Edits to a minibinder against a Bacteroidota heme oxygenase

The binder covered a helical surface of a biliverdin-producing heme oxygenase from Bacteroidota, where exposed hydrophobic side chains lay among charged and polar ones. All structures and binding changes came from a computational model, and none was measured.

Target sequence: MLSEELKSKTATNHQQLEKKMIYSIRMMRDANDYASLLQLFYSYFGGLEHLIKLHINTDILPDYAKRRKADQLASDLLALSAPVPSLAEAEYLPEITNDAQALGATYVIEGSTLGGQIIKKILGKQLGIDDDRVISFFNGYGENTNSMWDNFKNAIDKNSDIETYETVIAAANETFQKLSEWFDIHYEFIK

Starting binder, 65 residues: MSEKLEELAEILRQDDEEAFKKFRSLLMEALDDEDDDGFLDDLWEVLDEDEEIFDRFVKNFTRFF

A model of the two together, with the target as the first chain:
């Protein structure tokens, strides 16, 4: 099953990204630092979405239009009275030139919804941030977050051709790697 | 070190399937505890000082999701 191979074959790059995200969260001191984290995600995921929408195959993922978009990050930033940044340039993003690559990148975006409940609790405890208007991105699909993830996995397992598996996995890995590098770039600018 | 942080660290040292199932519940419960204001600071300190525990924390975090 593609979803099982994605999980096992992207695990190393996923863990490398999570280490950097945990470090960034540890270093957050106030709402301005939180806004910087949202700006990091907006620039990267927003740029990624522009590439994905050009190539995503809705025969494989029929509910793509209902999936969480970077607009929620922009909404959260506006609620914080923080600026919405420009999108990341193509050199900082994975290669997405076909539907299999778009699907691999989408896997990373959709998987990011699952950690949001823990992040929300950390924001509340560490920074006193509990306003639903500024944490909507990390809220994911709310109570539907697990079912949306299960539906995503079932769709790609049912509808994807085995010949595309390597390309989907490589694109997911590159998406994790480029986001990890994006953390390095953004963290240096914050210093 | 809080009692919940010691329990979390012990769970992470075990590195088995039963310990994994407890990881989410314990972490979420500790983060919700209004009477343990120092838990998160102590957690960050433990993760900075113990690379093996940090790696297992990250592994459990990503396996959970």
């Amino acid at each position: 099953m593609l979803s099982e191979e994605l999980k096992s074959k992207t695990a190393t790059n996923h863990q490398q990204l999570e280490k950097k995200m945990i470090y960034s969260i540890r270093m957050m001191r106030d709402a301005n630092d939180y806004a910087s984290l949202l700006q990091l995600f907006y620039s990267y995921f927003g740029g990624l979405e522009h590439l994905i929408k050009l190539h995503i195959n809705t025969d494989i993922l029929p509910d793509y239009a209902k999936r969480r978009k970077a607009d929620q990050l922009a909404s959260d930033l506006l609620a914080l009275s923080a600026p919405v940044p420009s999108l990341a340039e193509a050199e900082y993003l994975p290669e997405i030139t076909n539907d299999a690559q778009a699907l691999g990148a989408t896997y990373v975006i959709e998987g990011s919804t699952l950690g949001g409940q823990i992040i929300k609790k950390i924001l509340g405890k560490q920074l006193g941030i509990d306003d639903d208007r500024v944490i909507s991105f990390f809220n994911g699909y709310g109570e539907n977050t697990n079912s949306m993830w299960d539906n995503f996995k079932n769709a790609i397992d049912k509808n994807s051709d085995i010949e595309t598996y390597e390309t989907v996995i490589a694109a997911a890995n590159e998406t994790f790697q480029k986001l990890s590098e994006w953390f390095d770039i953004h963290y240096e600018f914050i210093k | 070190m809080s009692e919940k942080l010691e329990e979390l660290a012990e769970i992470l040292r075990q590195d088995d399937e039963e310990a994994f199932k407890k990881f989410r519940s314990l972490l979420m419960e500790a983060l919700d505890d209004e009477d343990d204001d120092g838990f998160l600071d102590d957690l960050w300190e433990v993760l900075d000082e113990d690379e093996e525990i940090f790696d297992r924390f990250v592994k459990n975090f990503t396996r959970f999701f």

Initially, the binder's second helix lay against target Ile118, Lys121 and Ile122, and its third against target Arg26, Ile122, Lys125 and Gln126. Its fourth helix and tail covered target His14, Gln15, Glu18, Lys19 and Ile22 and reached Leu114, Gly115 and Ile118. Each candidate was made from, and compared with, the running best, which began as the starting binder.

1. Once p.Phe39Ser + p.Leu40Phe + p.Lys59Tyr was made, the predicted interaction was undermined, and the edits were dropped. Binder Leu40 had nestled among target Ile122, Lys125 and Gln126, while binder Phe39 and Lys59 had only grazed target Lys125 and Gln15, respectively. The candidate could not be placed reliably. A ring at position 40 may have crowded the site, but no single edit could be blamed.

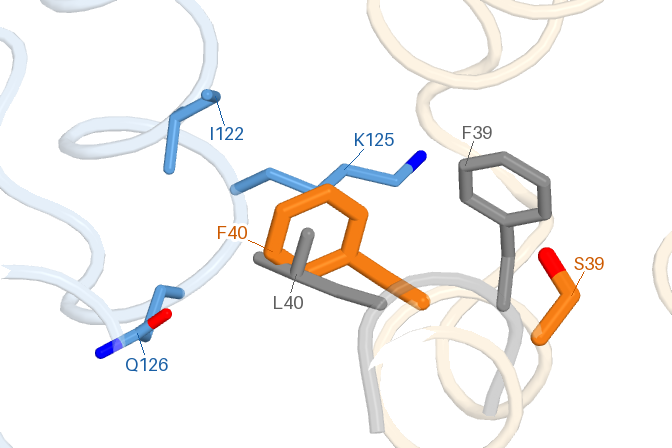
Edits p.Leu40Phe and p.Phe39Ser near target Ile122, Lys125 and Gln126, with old side chains gray, new ones orange and target residues blue. Throughout, dashed lines are the polar contacts of just the one model drawn; a bond that most other predictions lack is treated as absent in the text.

2. Given p.Leu31Asp, the model expected diminished binding, so leucine stayed. In the binder's second helix, Leu31 had rested against target Lys121 and Ile122. The aspartate variant had no dependable pose. A short, charged side chain probably could not replace the hydrophobic contact, even with a lysine nearby.

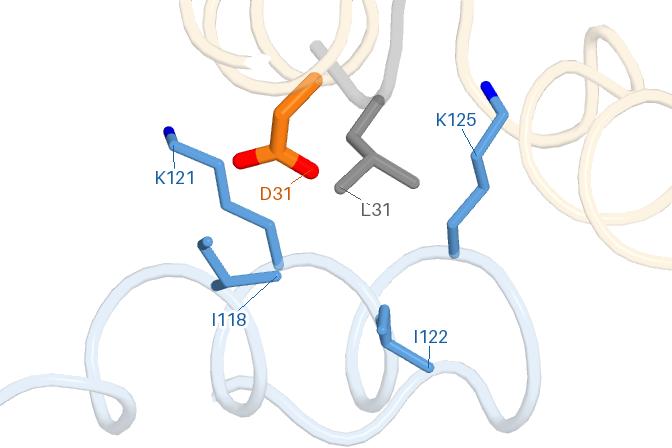
Edit p.Leu31Asp, laid onto the earlier pose, near target Ile118, Lys121, Ile122 and Lys125.

3. In the p.Val58Ile variant, predicted recognition of the target was intact. Binder Val58, in the fourth helix, had contacted target Gln15, Glu18 and Lys19. Isoleucine kept these partners and also reached target Ile22. The site apparently had room for another carbon but gained little from it, and valine was retained.

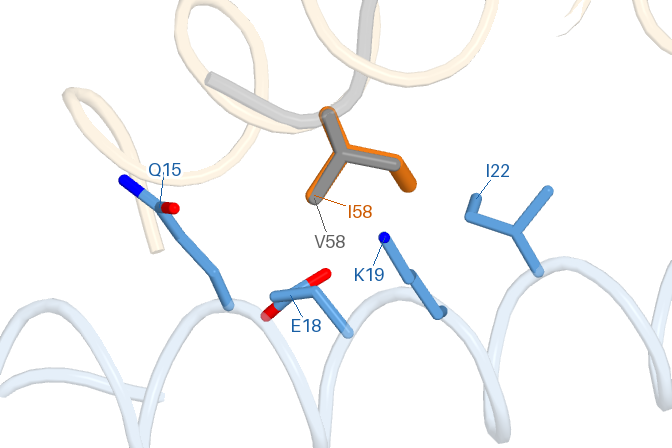
Edit p.Val58Ile near target Gln15, Glu18, Lys19 and Ile22.

4. The predicted consequence of p.Val58Lys was greatly weakened binding, and the edit was discarded. The model could no longer settle the binder on the target. Although target Gln15, Glu18 and Lys19 are polar, valine and isoleucine had probably used the nonpolar stems of their side chains. Lysine may have fitted these poorly and brought a like charge close to target Lys19.

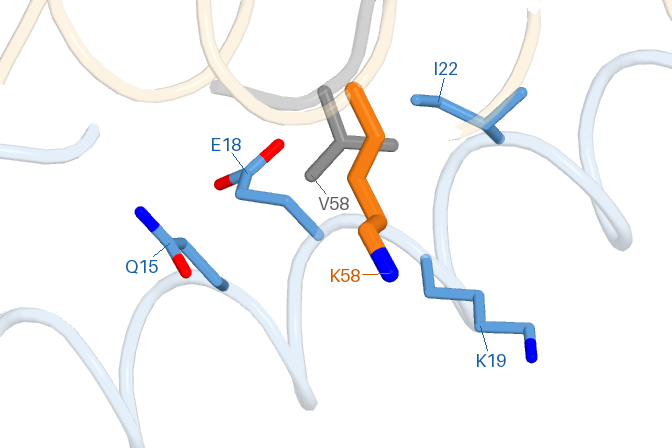
Edit p.Val58Lys near target Gln15, Glu18, Lys19 and Ile22.

5. Once p.Asp37Pro + p.Leu40Val + p.Phe54Tyr was made, the modelled interaction was strengthened, and this candidate became the running best. In a binder loop, Pro37 brushed target Lys125, where aspartate had made no lasting contact. Binder Val40 kept leucine's contacts with target Ile122, Lys125 and Gln126, and binder Tyr54 kept phenylalanine's with target Lys19 and Ile22. Proline may have stiffened the loop, but the nearly unchanged contacts did not explain the gain, and no edit was isolated.

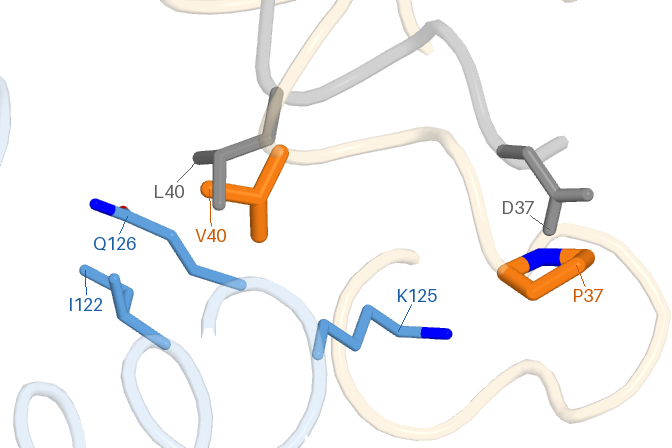
Edits p.Leu40Val and p.Asp37Pro near target Ile122, Lys125 and Gln126.

6. Given p.Phe39Asp, the model expected sharply diminished binding, and phenylalanine was kept. Binder Phe39, in the third helix, had scarcely met target Lys125, whereas aspartate formed a salt bridge with it. Farther away, binder Thr62 lost contact with target Glu18, and binder Phe65 with target Leu114. The ring may have supported the binder's own fold, a role that an exposed ion pair would not replace.

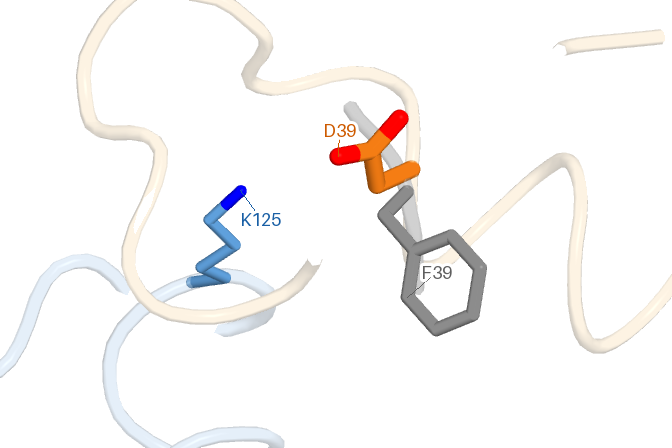
Edit p.Phe39Asp beside target Lys125.

7. In the p.Val40Ala + p.Asp41Tyr + p.Asp55Tyr variant, predicted recognition was much poorer, and none of the edits was kept. Binder Ala40 gave up valine's packing and only skimmed target Lys125. Binder Tyr41 leaned on that lysine, where aspartate had grazed target Gln126. Binder Tyr55 exchanged a salt bridge with target Lys19 for a hydrogen bond to target Glu18 and packing against Lys19 and Ile22.

The binder also shifted, separating its Met28 from target Ile118 and its Leu31 from target Ile122, and breaking its Asp33 backbone hydrogen bond to target Lys125. The new contacts apparently did not compensate, though each edit's share remained unknown.

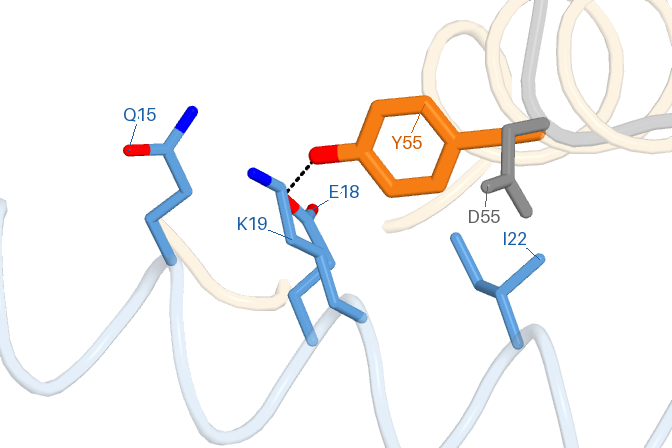
Edit p.Asp55Tyr near target Gln15, Glu18, Lys19 and Ile22, with the old binder laid onto the new pose.

8. The predicted consequence of p.Phe65Gln was strengthened binding, and the edit joined the running best. The binder's terminal Phe65 had lain against target His14, Glu18, Gly111, Leu114 and Gly115. Glutamine kept the backbone hydrogen bond to target Lys7, contacted target His14, Gly111 and Trp149, and added hydrogen bonds to His14 and the Gly111 backbone. An amide may have suited these polar groups better than a nonpolar ring did. Elsewhere, binder Tyr54 gained a hydrogen bond to the backbone of target Lys19.

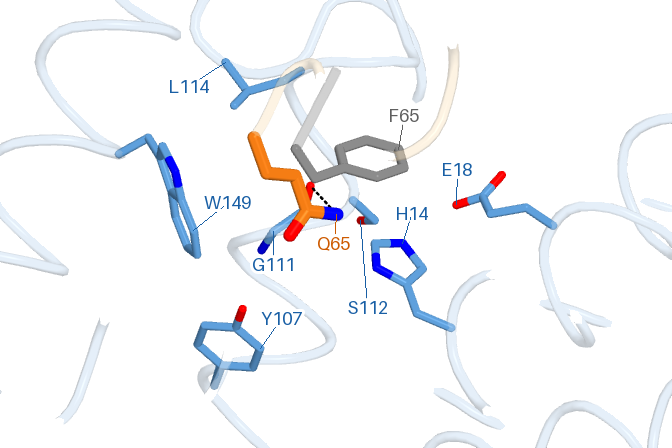
Edit p.Phe65Gln near target His14, Glu18, Gly111, Leu114 and Trp149.

9. Once p.Leu27Ile + p.Pro37Phe + p.Phe64His was made, the predicted interaction was severely undermined, and the set was rejected. Binder Ile27 met target Ile118 as leucine had, while binder Phe37 lost proline's light touch on target Lys125. At binder position 64, histidine abandoned phenylalanine's contact with target Ile118, lay against target Trp149, and hydrogen-bonded to Trp149 and, through its backbone, to target Lys7. Binder Gln65 lost its own bond to that lysine, and binder Phe61 and Thr62 parted from target Glu18 and Gln15, respectively. The rearranged tail was a plausible cause, but the other edits could not be excluded.

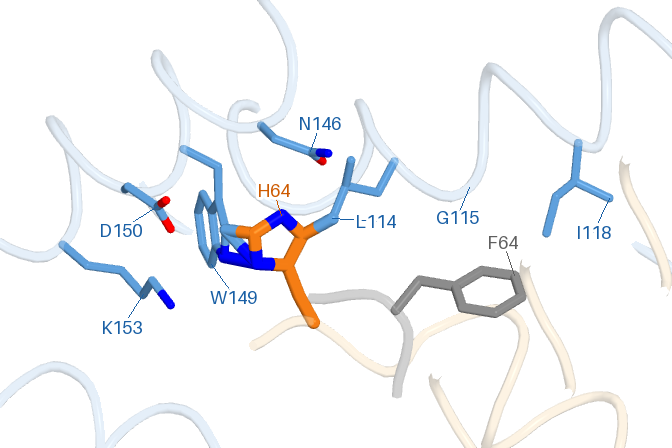
Edit p.Phe64His near target Leu114, Gly115, Ile118 and Trp149.

10. Given p.Asp48Glu, the model expected essentially unaltered binding, and aspartate remained. In the binder's third helix, Asp48 had both contacted target Arg26 and formed a salt bridge with it. The longer glutamate made only marginal contact, while binder Lys59 picked up target Gln15. The bridge seemed to contribute little, perhaps because water competed for both charges.

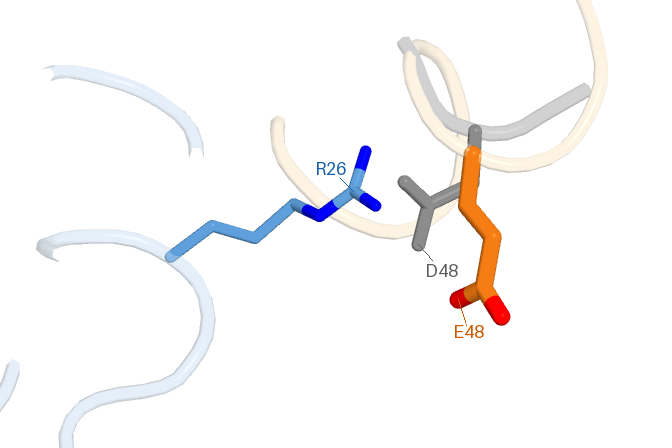
Edit p.Asp48Glu beside target Arg26.

11. In the p.Leu47Phe variant, predicted recognition was much better, and it became the running best. Binder Leu47, in the third helix, had lacked a stable target contact, whereas phenylalanine reached target Arg26. An aromatic face can lie favorably along an arginine side chain, and this may have seated the neighboring residues. Consistent with that, binder Trp44 gained packing against target Gln126, binder Glu51 a salt bridge with target Lys19, and binder Tyr54 a hydrogen bond to the target Tyr23 backbone.

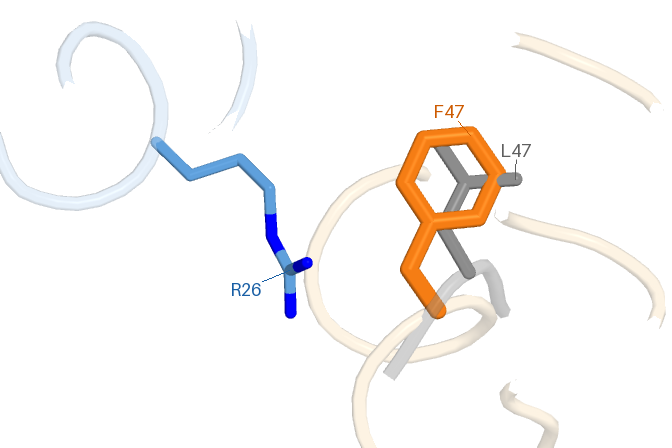
Edit p.Leu47Phe beside target Arg26.

12. The predicted consequence of p.Tyr54Gln was weakened binding, so tyrosine was retained. In the binder's fourth helix, Tyr54 had spanned target Lys19, Ile22 and Arg26 and hydrogen-bonded to the backbones of target Lys19 and Tyr23. Glutamine touched and hydrogen-bonded to Tyr23 alone. Binder Phe47 gained contact with target Ile22 and Tyr23, while binder Trp44 left target Ile122 and Gln126 and met Ile25. A ring at position 54, whether phenylalanine or tyrosine, probably supplied coverage that an amide could not.

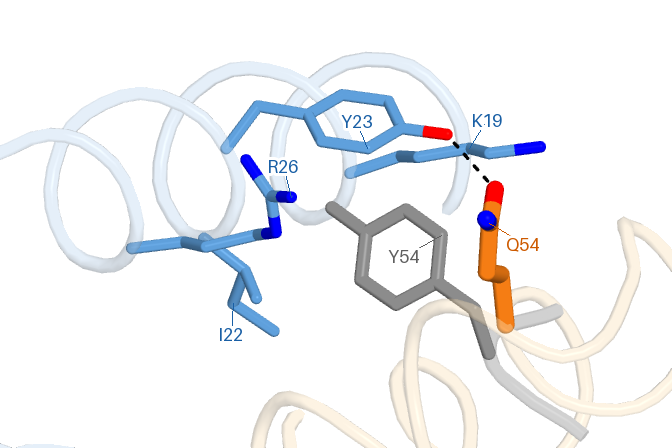
Edit p.Tyr54Gln near target Lys19, Ile22, Tyr23 and Arg26.

13. Once p.Leu31Phe was made, the modelled interaction was badly undermined, and the edit was dropped. Binder Phe31 kept leucine's contacts with target Lys121 and Ile122 and added target Ile118, so the contacts alone did not explain the loss. Together with the aspartate variant, this suggested that the position needed leucine's size and shape as well as its hydrophobicity.

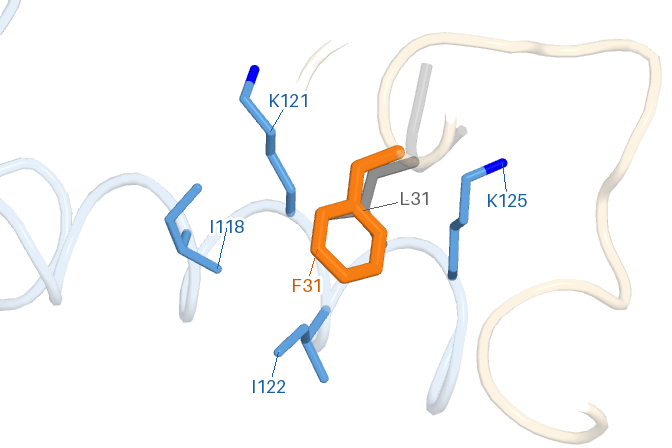
Edit p.Leu31Phe near target Ile118, Lys121, Ile122 and Lys125.

14. Given p.Thr62Val, the model expected binding to stay about the same, and threonine was kept. Binder Thr62, late in the fourth helix, had contacted target His14 and Gln15. The similarly shaped valine did so too and added target Glu18. Threonine's hydroxyl therefore seemed dispensable.

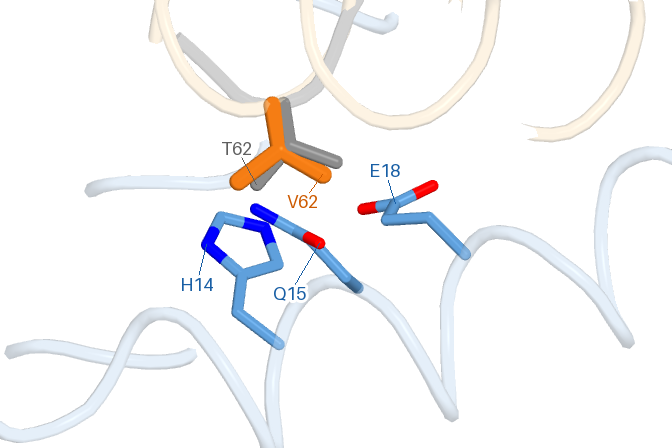
Edit p.Thr62Val near target His14, Gln15 and Glu18.

15. In the p.Asp48Glu variant, now built with binder Phe47 present, predicted recognition was intact, and the running best did not change. As before, glutamate lost aspartate's salt bridge and only grazed target Arg26, supporting the inference that this ion pair mattered little.

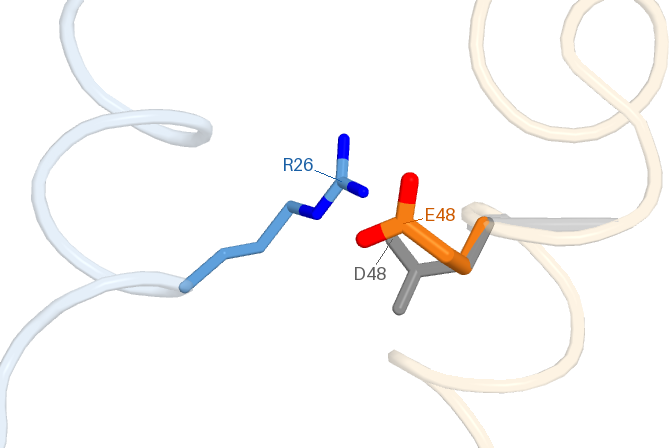
Edit p.Asp48Glu beside target Arg26.

16. The predicted consequence of p.Asp16Thr was preserved binding, and the edit was not adopted. Neither side chain at this binder loop position made a steady target contact, which probably explained why removing the charge had so little effect.

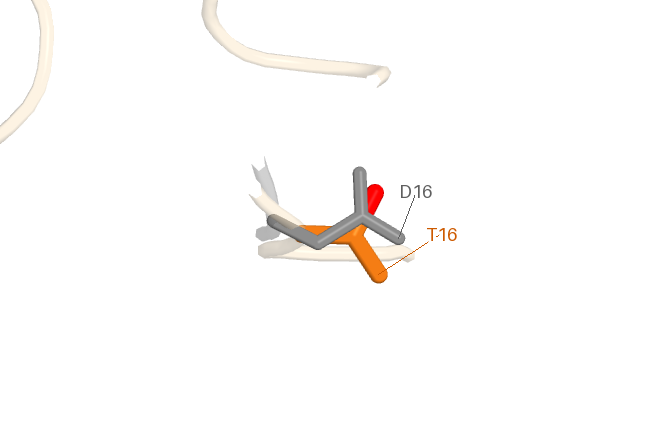
Edit p.Asp16Thr, with no target residue close enough to be drawn.

The best design overall was candidate 11, carrying p.Asp37Pro + p.Leu40Val + p.Leu47Phe + p.Phe54Tyr + p.Phe65Gln. It had a confidently modelled interface and was predicted to bind far better than the starting binder.

Final binder: MSEKLEELAEILRQDDEEAFKKFRSLLMEALDDEDDPGFVDDLWEVFDEDEEIYDRFVKNFTRFQ

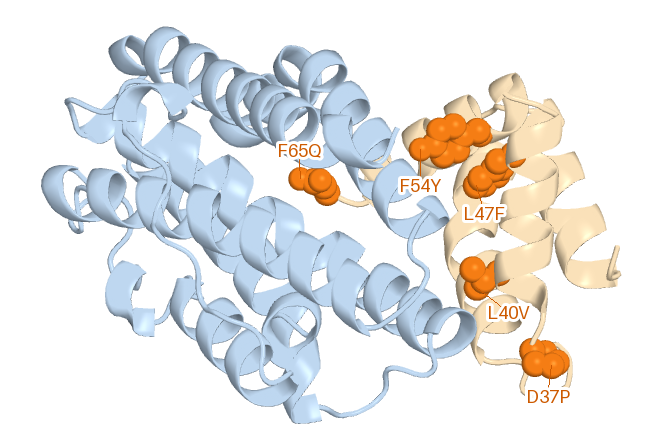
The final complex, with the target pale blue, the binder pale orange and side chains that differ from the start shown as orange spheres.

Overall, the predictions favored close-fitting hydrophobic cover of target Ile118 and Ile122, supplied by binder Leu27, Met28, Leu31, Val40, Trp44, Phe61 and Phe64. Position 31 preferred leucine to both a charge and a ring. Valine at 40 was compatible with this surface, though never tested alone. Around target Lys19, Ile22 and Arg26, the model favored aromatic rings at binder positions 47 and 54. Beside target Gln15 and Glu18, it accepted compact, branched side chains: valine or isoleucine at 58, and threonine or valine at 62. Near target His14, it preferred glutamine to phenylalanine at binder position 65, although the added hydrogen bonds did not persist in the final model.

The predictions argued against lysine at binder position 58, aspartate at 31 or 39, phenylalanine at 31 and glutamine at 54. They also gave little reason to pursue salt bridges at the expense of fit: the one to target Arg26 was lost without evident cost, and a new one to target Lys125 accompanied much weaker predicted binding.